The target is an HPF/RaiA family ribosome-associated protein from Xanthocytophaga.

Target sequence: MKIDIHMLNFEADDEFLNRIYNRIKSLNNYSELFTNAEVFLKKEQNSEEFNLEIRLHGRATDISANTQLGSFDDALESTYEKILNELKKRNK

Starting nanobody, numbered sequentially rather than by an antibody scheme: DVQLQASGGGSVQAGGSLRLSCVASQNISSFDQMGWYRQVPGSQRERVALIRDESTLYAGSVEGRFTISRDNAKNSIYLQMNNLKPEDSAVYYCRALNDGSYWGQGTQVTVSS

Structure prediction before any mutation:
């Protein structure tokens, strides 16, 4: 699954990018349902908060979630869990 | 110990092309990601491109002009640089990342107007 990462108003270090790639890759049990993923990282200009969104693009349906928190690490883990929970619900 | 060797730099006129190569001393499938970076004297080293499996990431200033690729059989990554501009002049470095971080020696790219 191809993963495109978009960064707005900041530049993530390579170690954090690697964590993003690893988290999306860990969804490989569901990888046949999706053709690609997009990750959007945005630093909010009016607060010390960061938004992280994951979009999984499928042939029939897309799944997305986002979280805004005081750190990208926390936002990544929260968004990942939302995506994973949605995937589990759809594959009963 | 991991060694990365970058080559393929040189001088070219604006609008020209160059292809950089980076050969690793070990199987590159052991790395989580690899990439190309560049540095102009007096500035910080900046990320140009990353590759992780079929996923790629480019700096906005090079997107559409540069292409990173990987050949596992040759333990190599490449950077195809097209439509080169004077602002692309820099020393280019390759990097490999897993639990550790490994840098190659640089190769100079000079683009004249």
């Amino acid at each position: 699954m191809k993963i495109d990462i978009h960064m707005l108003n900041f530049e993530a270090d390579d170690e954090f990018l690697n964590r993003i790639y690893n988290r999306i890759k860990s969804l490989n049990n569901y990888s046949e349902l999706f053709t690609n993923a997009e990750v959007f990282l945005k630093k909010e200009q009016n607060s010390e908060e960061f938004n992280l969104e994951i979009r999984l693009h499928g042939r029939a349906t897309d799944i997305s979630a986002n979280t805004q928190l005081g750190s990208f690490d926390d936002a990544l883990e929260s968004t990942y869990e939302k995506i994973l929970n949605e995937l589990k619900k759809r594959n009963k | 110990d991991v060694q990365l060797q970058a080559s393929g730099g040189g001088s070219v006129q604006a609008g020209g092309s160059l292809r950089l190569s980076c050969v690793a001393s070990q199987n590159i499938s052991s790395f989580d990601q690899m990439g190309w970076y560049r540095q102009v004297p007096g500035s910080q080293r900046e990320r140009v491109a990353l590759i992780r499996d079929e996923s790629t990431l480019y700096a906005g200033s090079v997107e559409g002009r540069f292409t990173i690729s990987r050949d596992n059989a040759k333990n190599s990554i490449y950077l195809q640089m097209n439509n080169l501009k004077p602002e692309d002049s820099a020393v280019y470095y390759c990097r490999a990342l897993n639990d550790g971080s490994y840098w190659g020696q640089g190769t100079q790219v000079t683009v004249s107007s």

All structures and binding effects here are computational predictions, not experimental measurements.

The predicted binding call for Ser55Phe is a large loss. In the starting design, this CDR2 serine hydrogen-bonds to the backbone of target Ile3 and packs against Ile3 and Tyr21. The mutant cannot be placed confidently on the target, perhaps because a phenyl ring is too bulky so near that backbone.

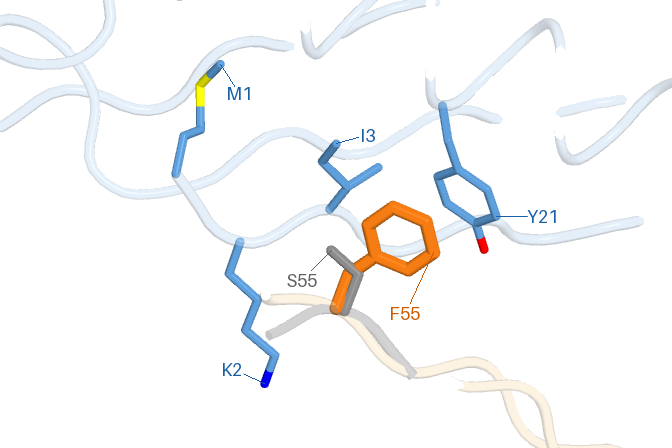
Ser55Phe, with the old side chain in gray, the new one in orange and target Met1, Lys2, Ile3 and Tyr21 in blue. In every panel, a dashed line is a polar contact in that particular model; the text goes by what most predictions agree on, which may be fewer bonds.

The double mutant Asp32Ser and Glu54Ser is classified computationally as strongly affinity-reducing. Asp32 in CDR1 hydrogen-bonds to target Asn18, while Glu54 in CDR2 bonds to the backbone of target Met1 and lies against Met1 and Lys2. Serine shortens both side chains and removes their charges, but with no reliable pose, neither mutation can be singled out.

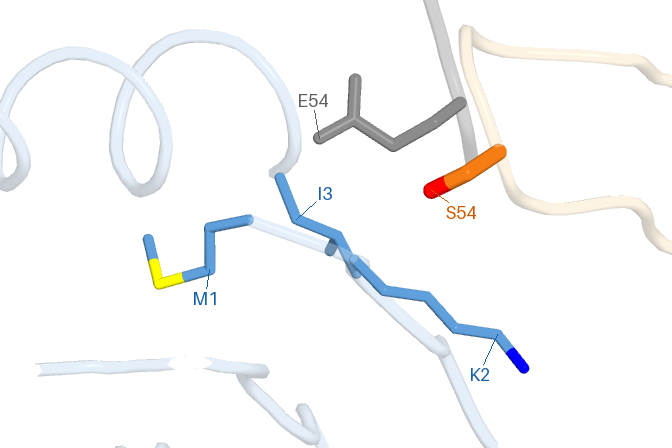
Glu54Ser beside target Met1, Lys2 and Ile3.

Note on Leu50Lys: predicted binding goes sharply down. Leu50 in CDR2 only grazes target Asp14 and Leu17. Lysine could in principle pair with the aspartate, yet no dependable pose emerges, and such faint original contacts do not explain the loss.

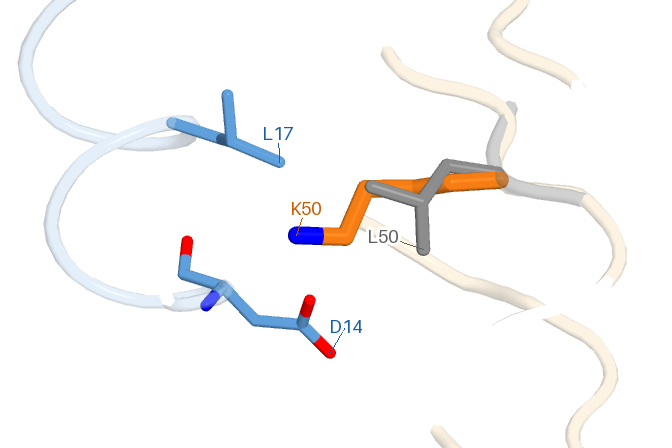
Leu50Lys, laid onto the earlier design's pose, near target Asp14 and Leu17.

For Asp53Phe with Ser55Asp, the computed call is a large loss. Phenylalanine cannot keep the salt bridge from CDR2's Asp53 to target Lys25, and aspartate brings a charge to the serine's place beside target Ile3 and Tyr21. Either could be costly, and the binding mode is left uncertain.

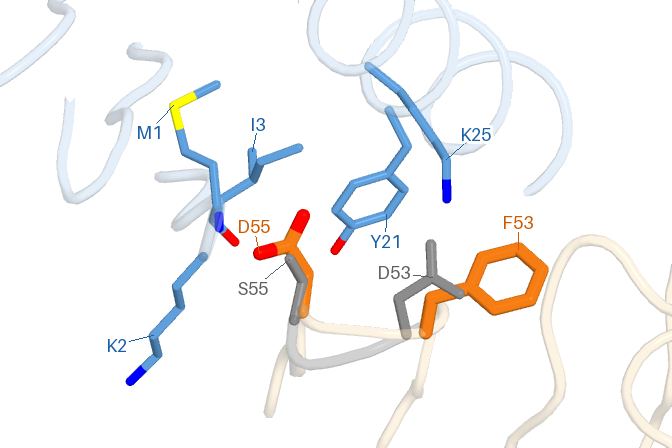
Asp53Phe and Ser55Asp, laid onto the earlier design's pose, with target Ile3, Tyr21 and Lys25.

The Leu50Thr mutant is classed as strongly affinity-reducing in the model. Threonine is smaller and more polar than the leucine that brushes target Asp14 and Leu17. There is again no trustworthy pose, so the cause remains open.

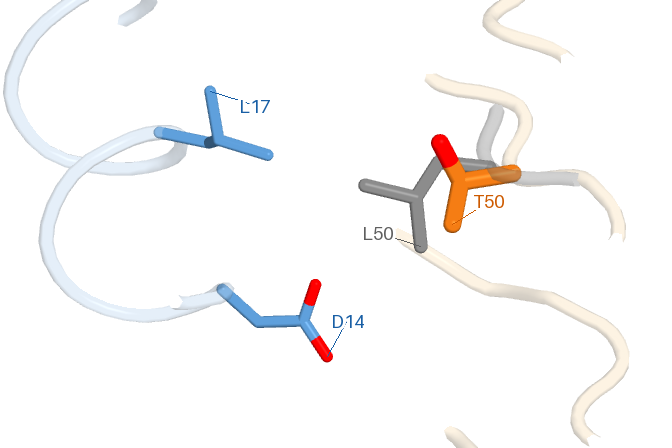
Leu50Thr near target Asp14 and Leu17.

With Glu54Met, predicted binding goes down. Methionine has similar reach but no carboxylate, and the mutant finds no settled pose. This suggests that the glutamate's polar end matters near target Met1, beyond its packing against Met1 and Lys2.

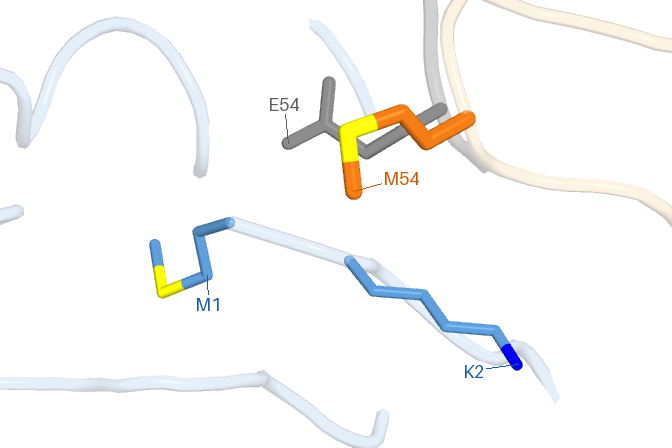
Glu54Met beside target Met1 and Lys2.

The predicted call for Leu50Phe is a large loss. A bigger hydrophobic group might have closed the gap to target Leu17, but the complex cannot be modelled with confidence. In the starting design, charged, smaller and larger replacements all fare badly, hinting that Leu50 helps shape the nanobody's own surface.

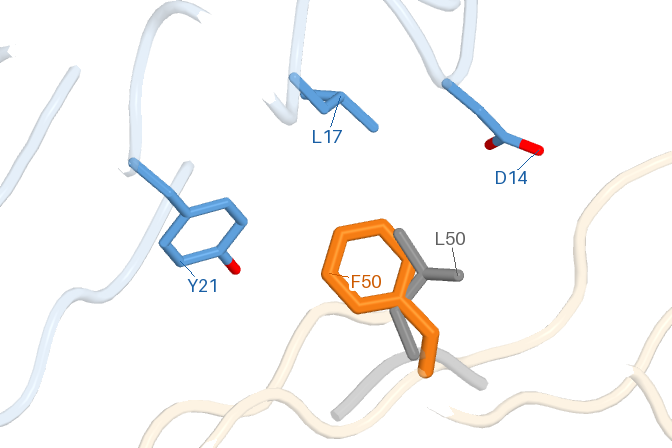
Leu50Phe near target Asp14, Leu17 and Tyr21.

The Arg52Trp mutant is classified as affinity-enhancing by prediction. In CDR2, arginine hydrogen-bonds to target Asn18 and Asn22 and packs against Tyr21. Tryptophan gives up Asn22, keeps the other two contacts and reaches Leu17, so its broad ring probably suits the hydrophobic part of this helix. Binder Leu97 also picks up target Glu15, while binder Gln33 and Glu54 lose packing on Asn18 and Lys2, respectively. This becomes the best design so far.

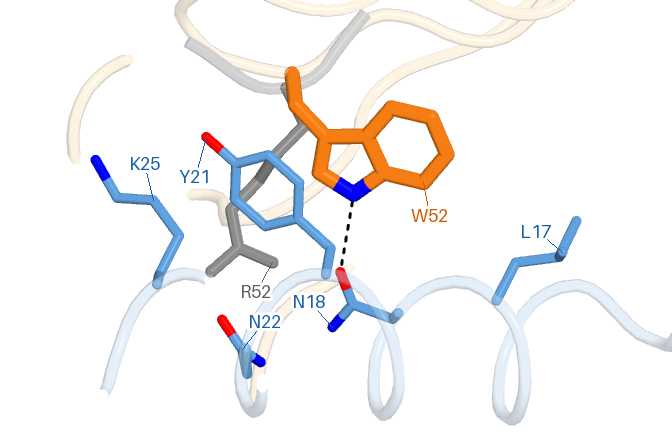
Arg52Trp with target Leu17, Asn18, Tyr21, Asn22 and Lys25.

Note on Gln33Ile, made with Trp52 in place: computed binding drops steeply. Gln33 in CDR1 hydrogen-bonds to the backbone of target Asp14. Isoleucine has no polar group and branches right beside its own backbone, and the model cannot place this mutant reliably.

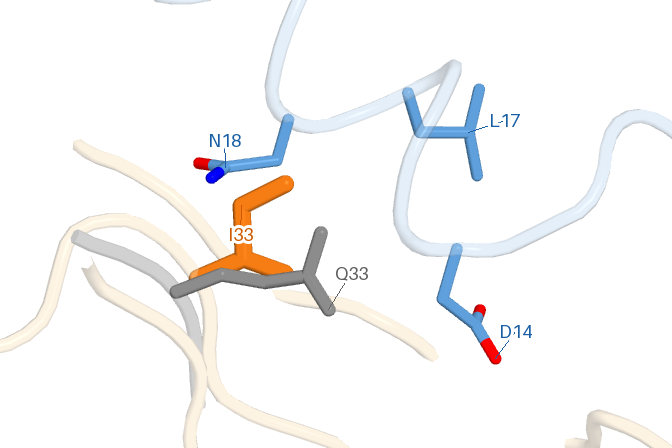
Gln33Ile near target Asp14, Leu17 and Asn18.

The predicted binding call for Gln33Leu is a gain. Leucine trades the bond to target Asp14 for packing against Asn18, so that bond appears dispensable. Since leucine and isoleucine are isomers, shape probably separates them: leucine, like glutamine, branches farther from the backbone. Leu33 joins Trp52 in the best design so far.

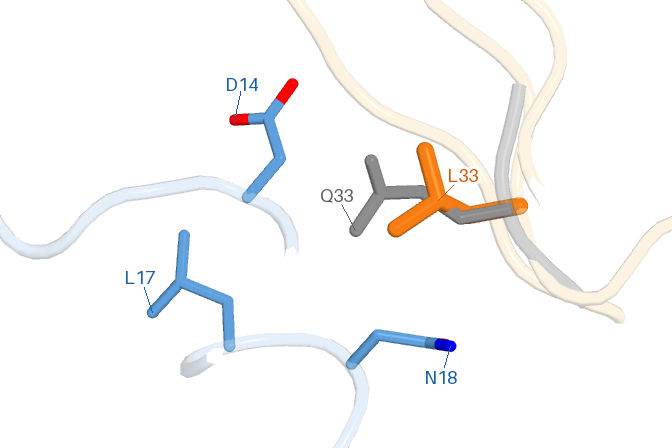
Gln33Leu near target Asp14, Leu17 and Asn18.

The Asp32Glu mutant is computed to be roughly affinity-neutral. The longer acid keeps the hydrogen bond to target Asn18 but no longer packs against it, while binder Leu33 gains contact with target Asp14 and binder Ser55 with target Tyr21. Either length seems acceptable, and Asp32 stays.

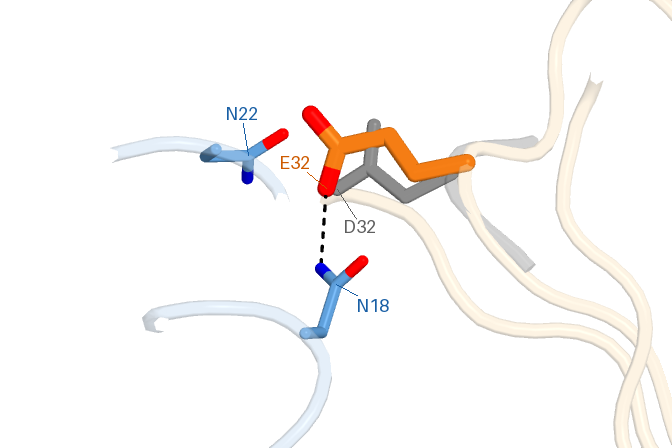
Asp32Glu beside target Asn18 and Asn22.

With Leu97Thr, modelled binding goes down. Leu97 in CDR3 rests against target Asp14, Glu15 and Asn18, whereas threonine makes no lasting contact, probably for lack of reach. Binder Asp32 also lets go of Asn18, although Ser55 gains packing on target Tyr21. Even polar target residues offer carbon surface for a leucine to cover.

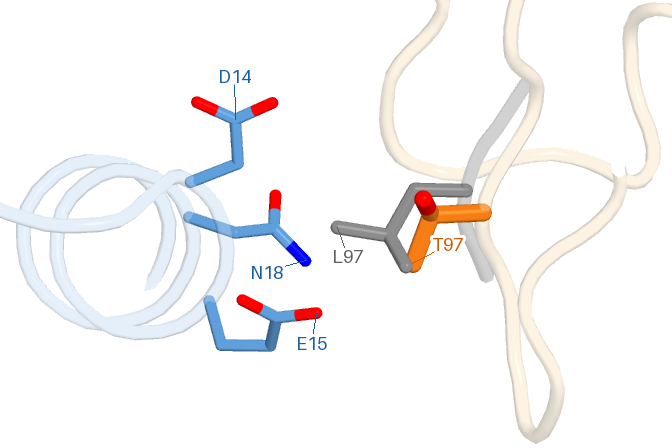
Leu97Thr near target Asp14, Glu15 and Asn18.

The computed call for Leu50Thr with Trp52Phe is a gain. Thr50 loses the leucine's packing on target Asp14 and has no persistent partner. Phe52 gives up tryptophan's contacts with target Leu17 and Asn18, and lies farther along the helix against Tyr21, Asn22 and Lys25. Binder Leu33 now packs against Asp14 and Tyr21 too, and its backbone hydrogen-bonds to Asn18. The smaller residues may let the helix settle closer, though neither can be credited separately. Leu50Thr fared badly in the starting design, so its effect appears to depend on its neighbours. Both mutations enter the best design so far.

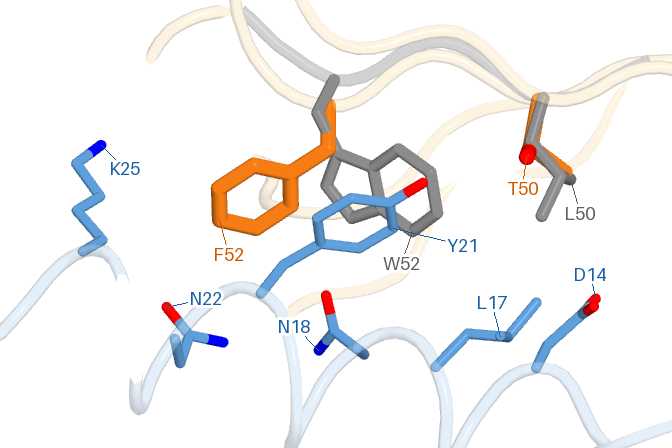
Leu50Thr and Trp52Phe with target Asp14, Leu17, Asn18, Tyr21, Asn22 and Lys25.

The Leu97Asn mutant is classified computationally as strongly affinity-reducing. Asparagine replaces packing against target Asp14 and Glu15 with a hydrogen bond to the Asp14 backbone. Binder Asp53 loses its salt bridge to target Lys25, despite new contacts from binder Phe31 to Lys25 and from Glu54 to the backbone of target Lys2. As with threonine, a polar group seems a poor substitute for leucine's hydrophobic surface.

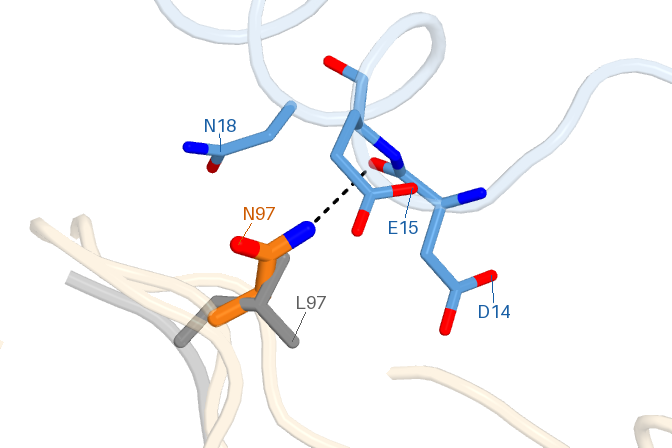
Leu97Asn near target Asp14, Glu15 and Asn18.

Note on Ser55Ala: predicted binding falls sharply. Alanine still packs against target Ile3 and Tyr21, but the hydrogen bond to the Ile3 backbone disappears, as do binder Glu54's contacts with target Met1 and Lys2. Only a hydroxyl has been removed, which suggests that it anchors this stretch of CDR2 to the target's first strand.

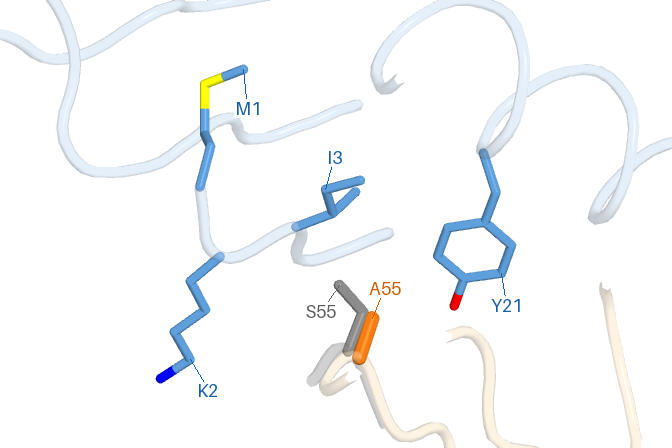
Ser55Ala beside target Met1, Lys2, Ile3 and Tyr21.

For Phe52Gln with Ser55Trp, the predicted call is a large loss. Gln52 keeps target Tyr21 and bonds to Asn18, but leaves Asn22 and Lys25. Trp55 spreads over target Ile3, Asp4, Ile5 and Leu17, without serine's hydrogen bond or its Tyr21 contact. Binder Asp53 gains a bond to Tyr21, while Leu33 loses its Asn18 bond and Tyr21 packing, and Glu54 its bond to Met1. Either mutation may be responsible, though the result fits the other Ser55 replacements.

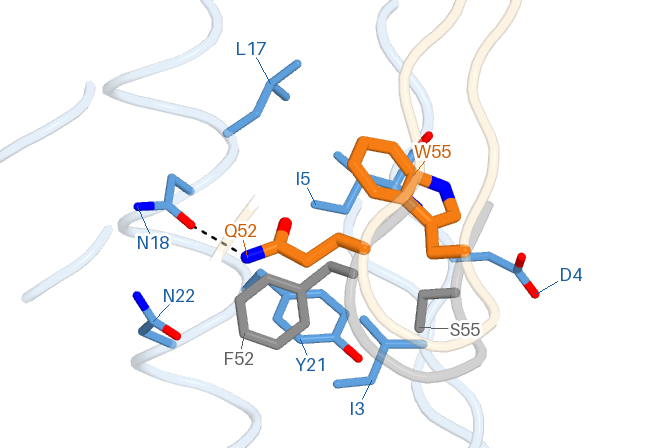
Phe52Gln and Ser55Trp with target Ile3, Asp4, Ile5, Leu17, Asn18, Tyr21 and Asn22.

The best design overall carries Gln33Leu, Leu50Thr and Arg52Phe. It has a confidently modelled interface and is predicted to bind far better than the starting design.

Final sequence: DVQLQASGGGSVQAGGSLRLSCVASQNISSFDLMGWYRQVPGSQRERVATIFDESTLYAGSVEGRFTISRDNAKNSIYLQMNNLKPEDSAVYYCRALNDGSYWGQGTQVTVSS

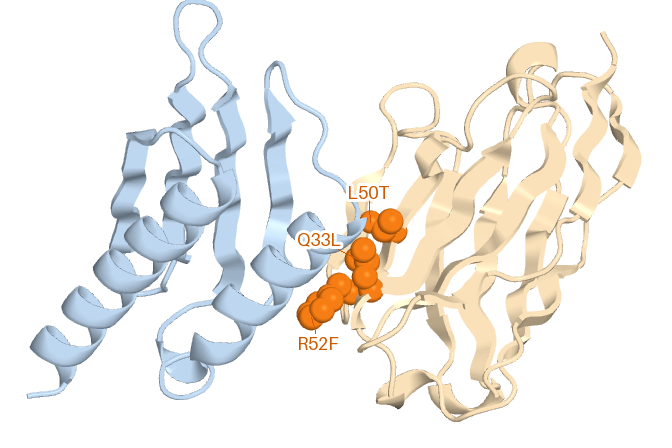
The whole final complex, with the target in pale blue, the binder in pale orange and side chains that differ from the start as orange spheres.

Against this target, the predictions favor hydrophobic cover along the helix from Asp14 to Lys25: leucine at binder position 33, an aromatic ring at 52 against target Tyr21, and leucine at 97 over target Asp14 and Glu15. At the target's N-terminus they favor polar anchors, with binder Ser55 bonding to the Ile3 backbone and Glu54 to that of Met1.

Charge pairing surrounds these contacts. Binder Arg47 pairs with target Glu11 and Asp14, Arg95 with Asp14 and Glu15, and Asp53 with Lys25. Binder Tyr37 also bonds to Asp14, and Leu57 packs against target Leu17. None of these five was mutated alone, so their importance is inferred from the structure.

The predictions disfavor replacing Ser55, removing the acid at 54, isoleucine at 33 and small polar residues at 97. Position 32 accepts either acid, while threonine at 50 is favored only in the company of Leu33 and Phe52.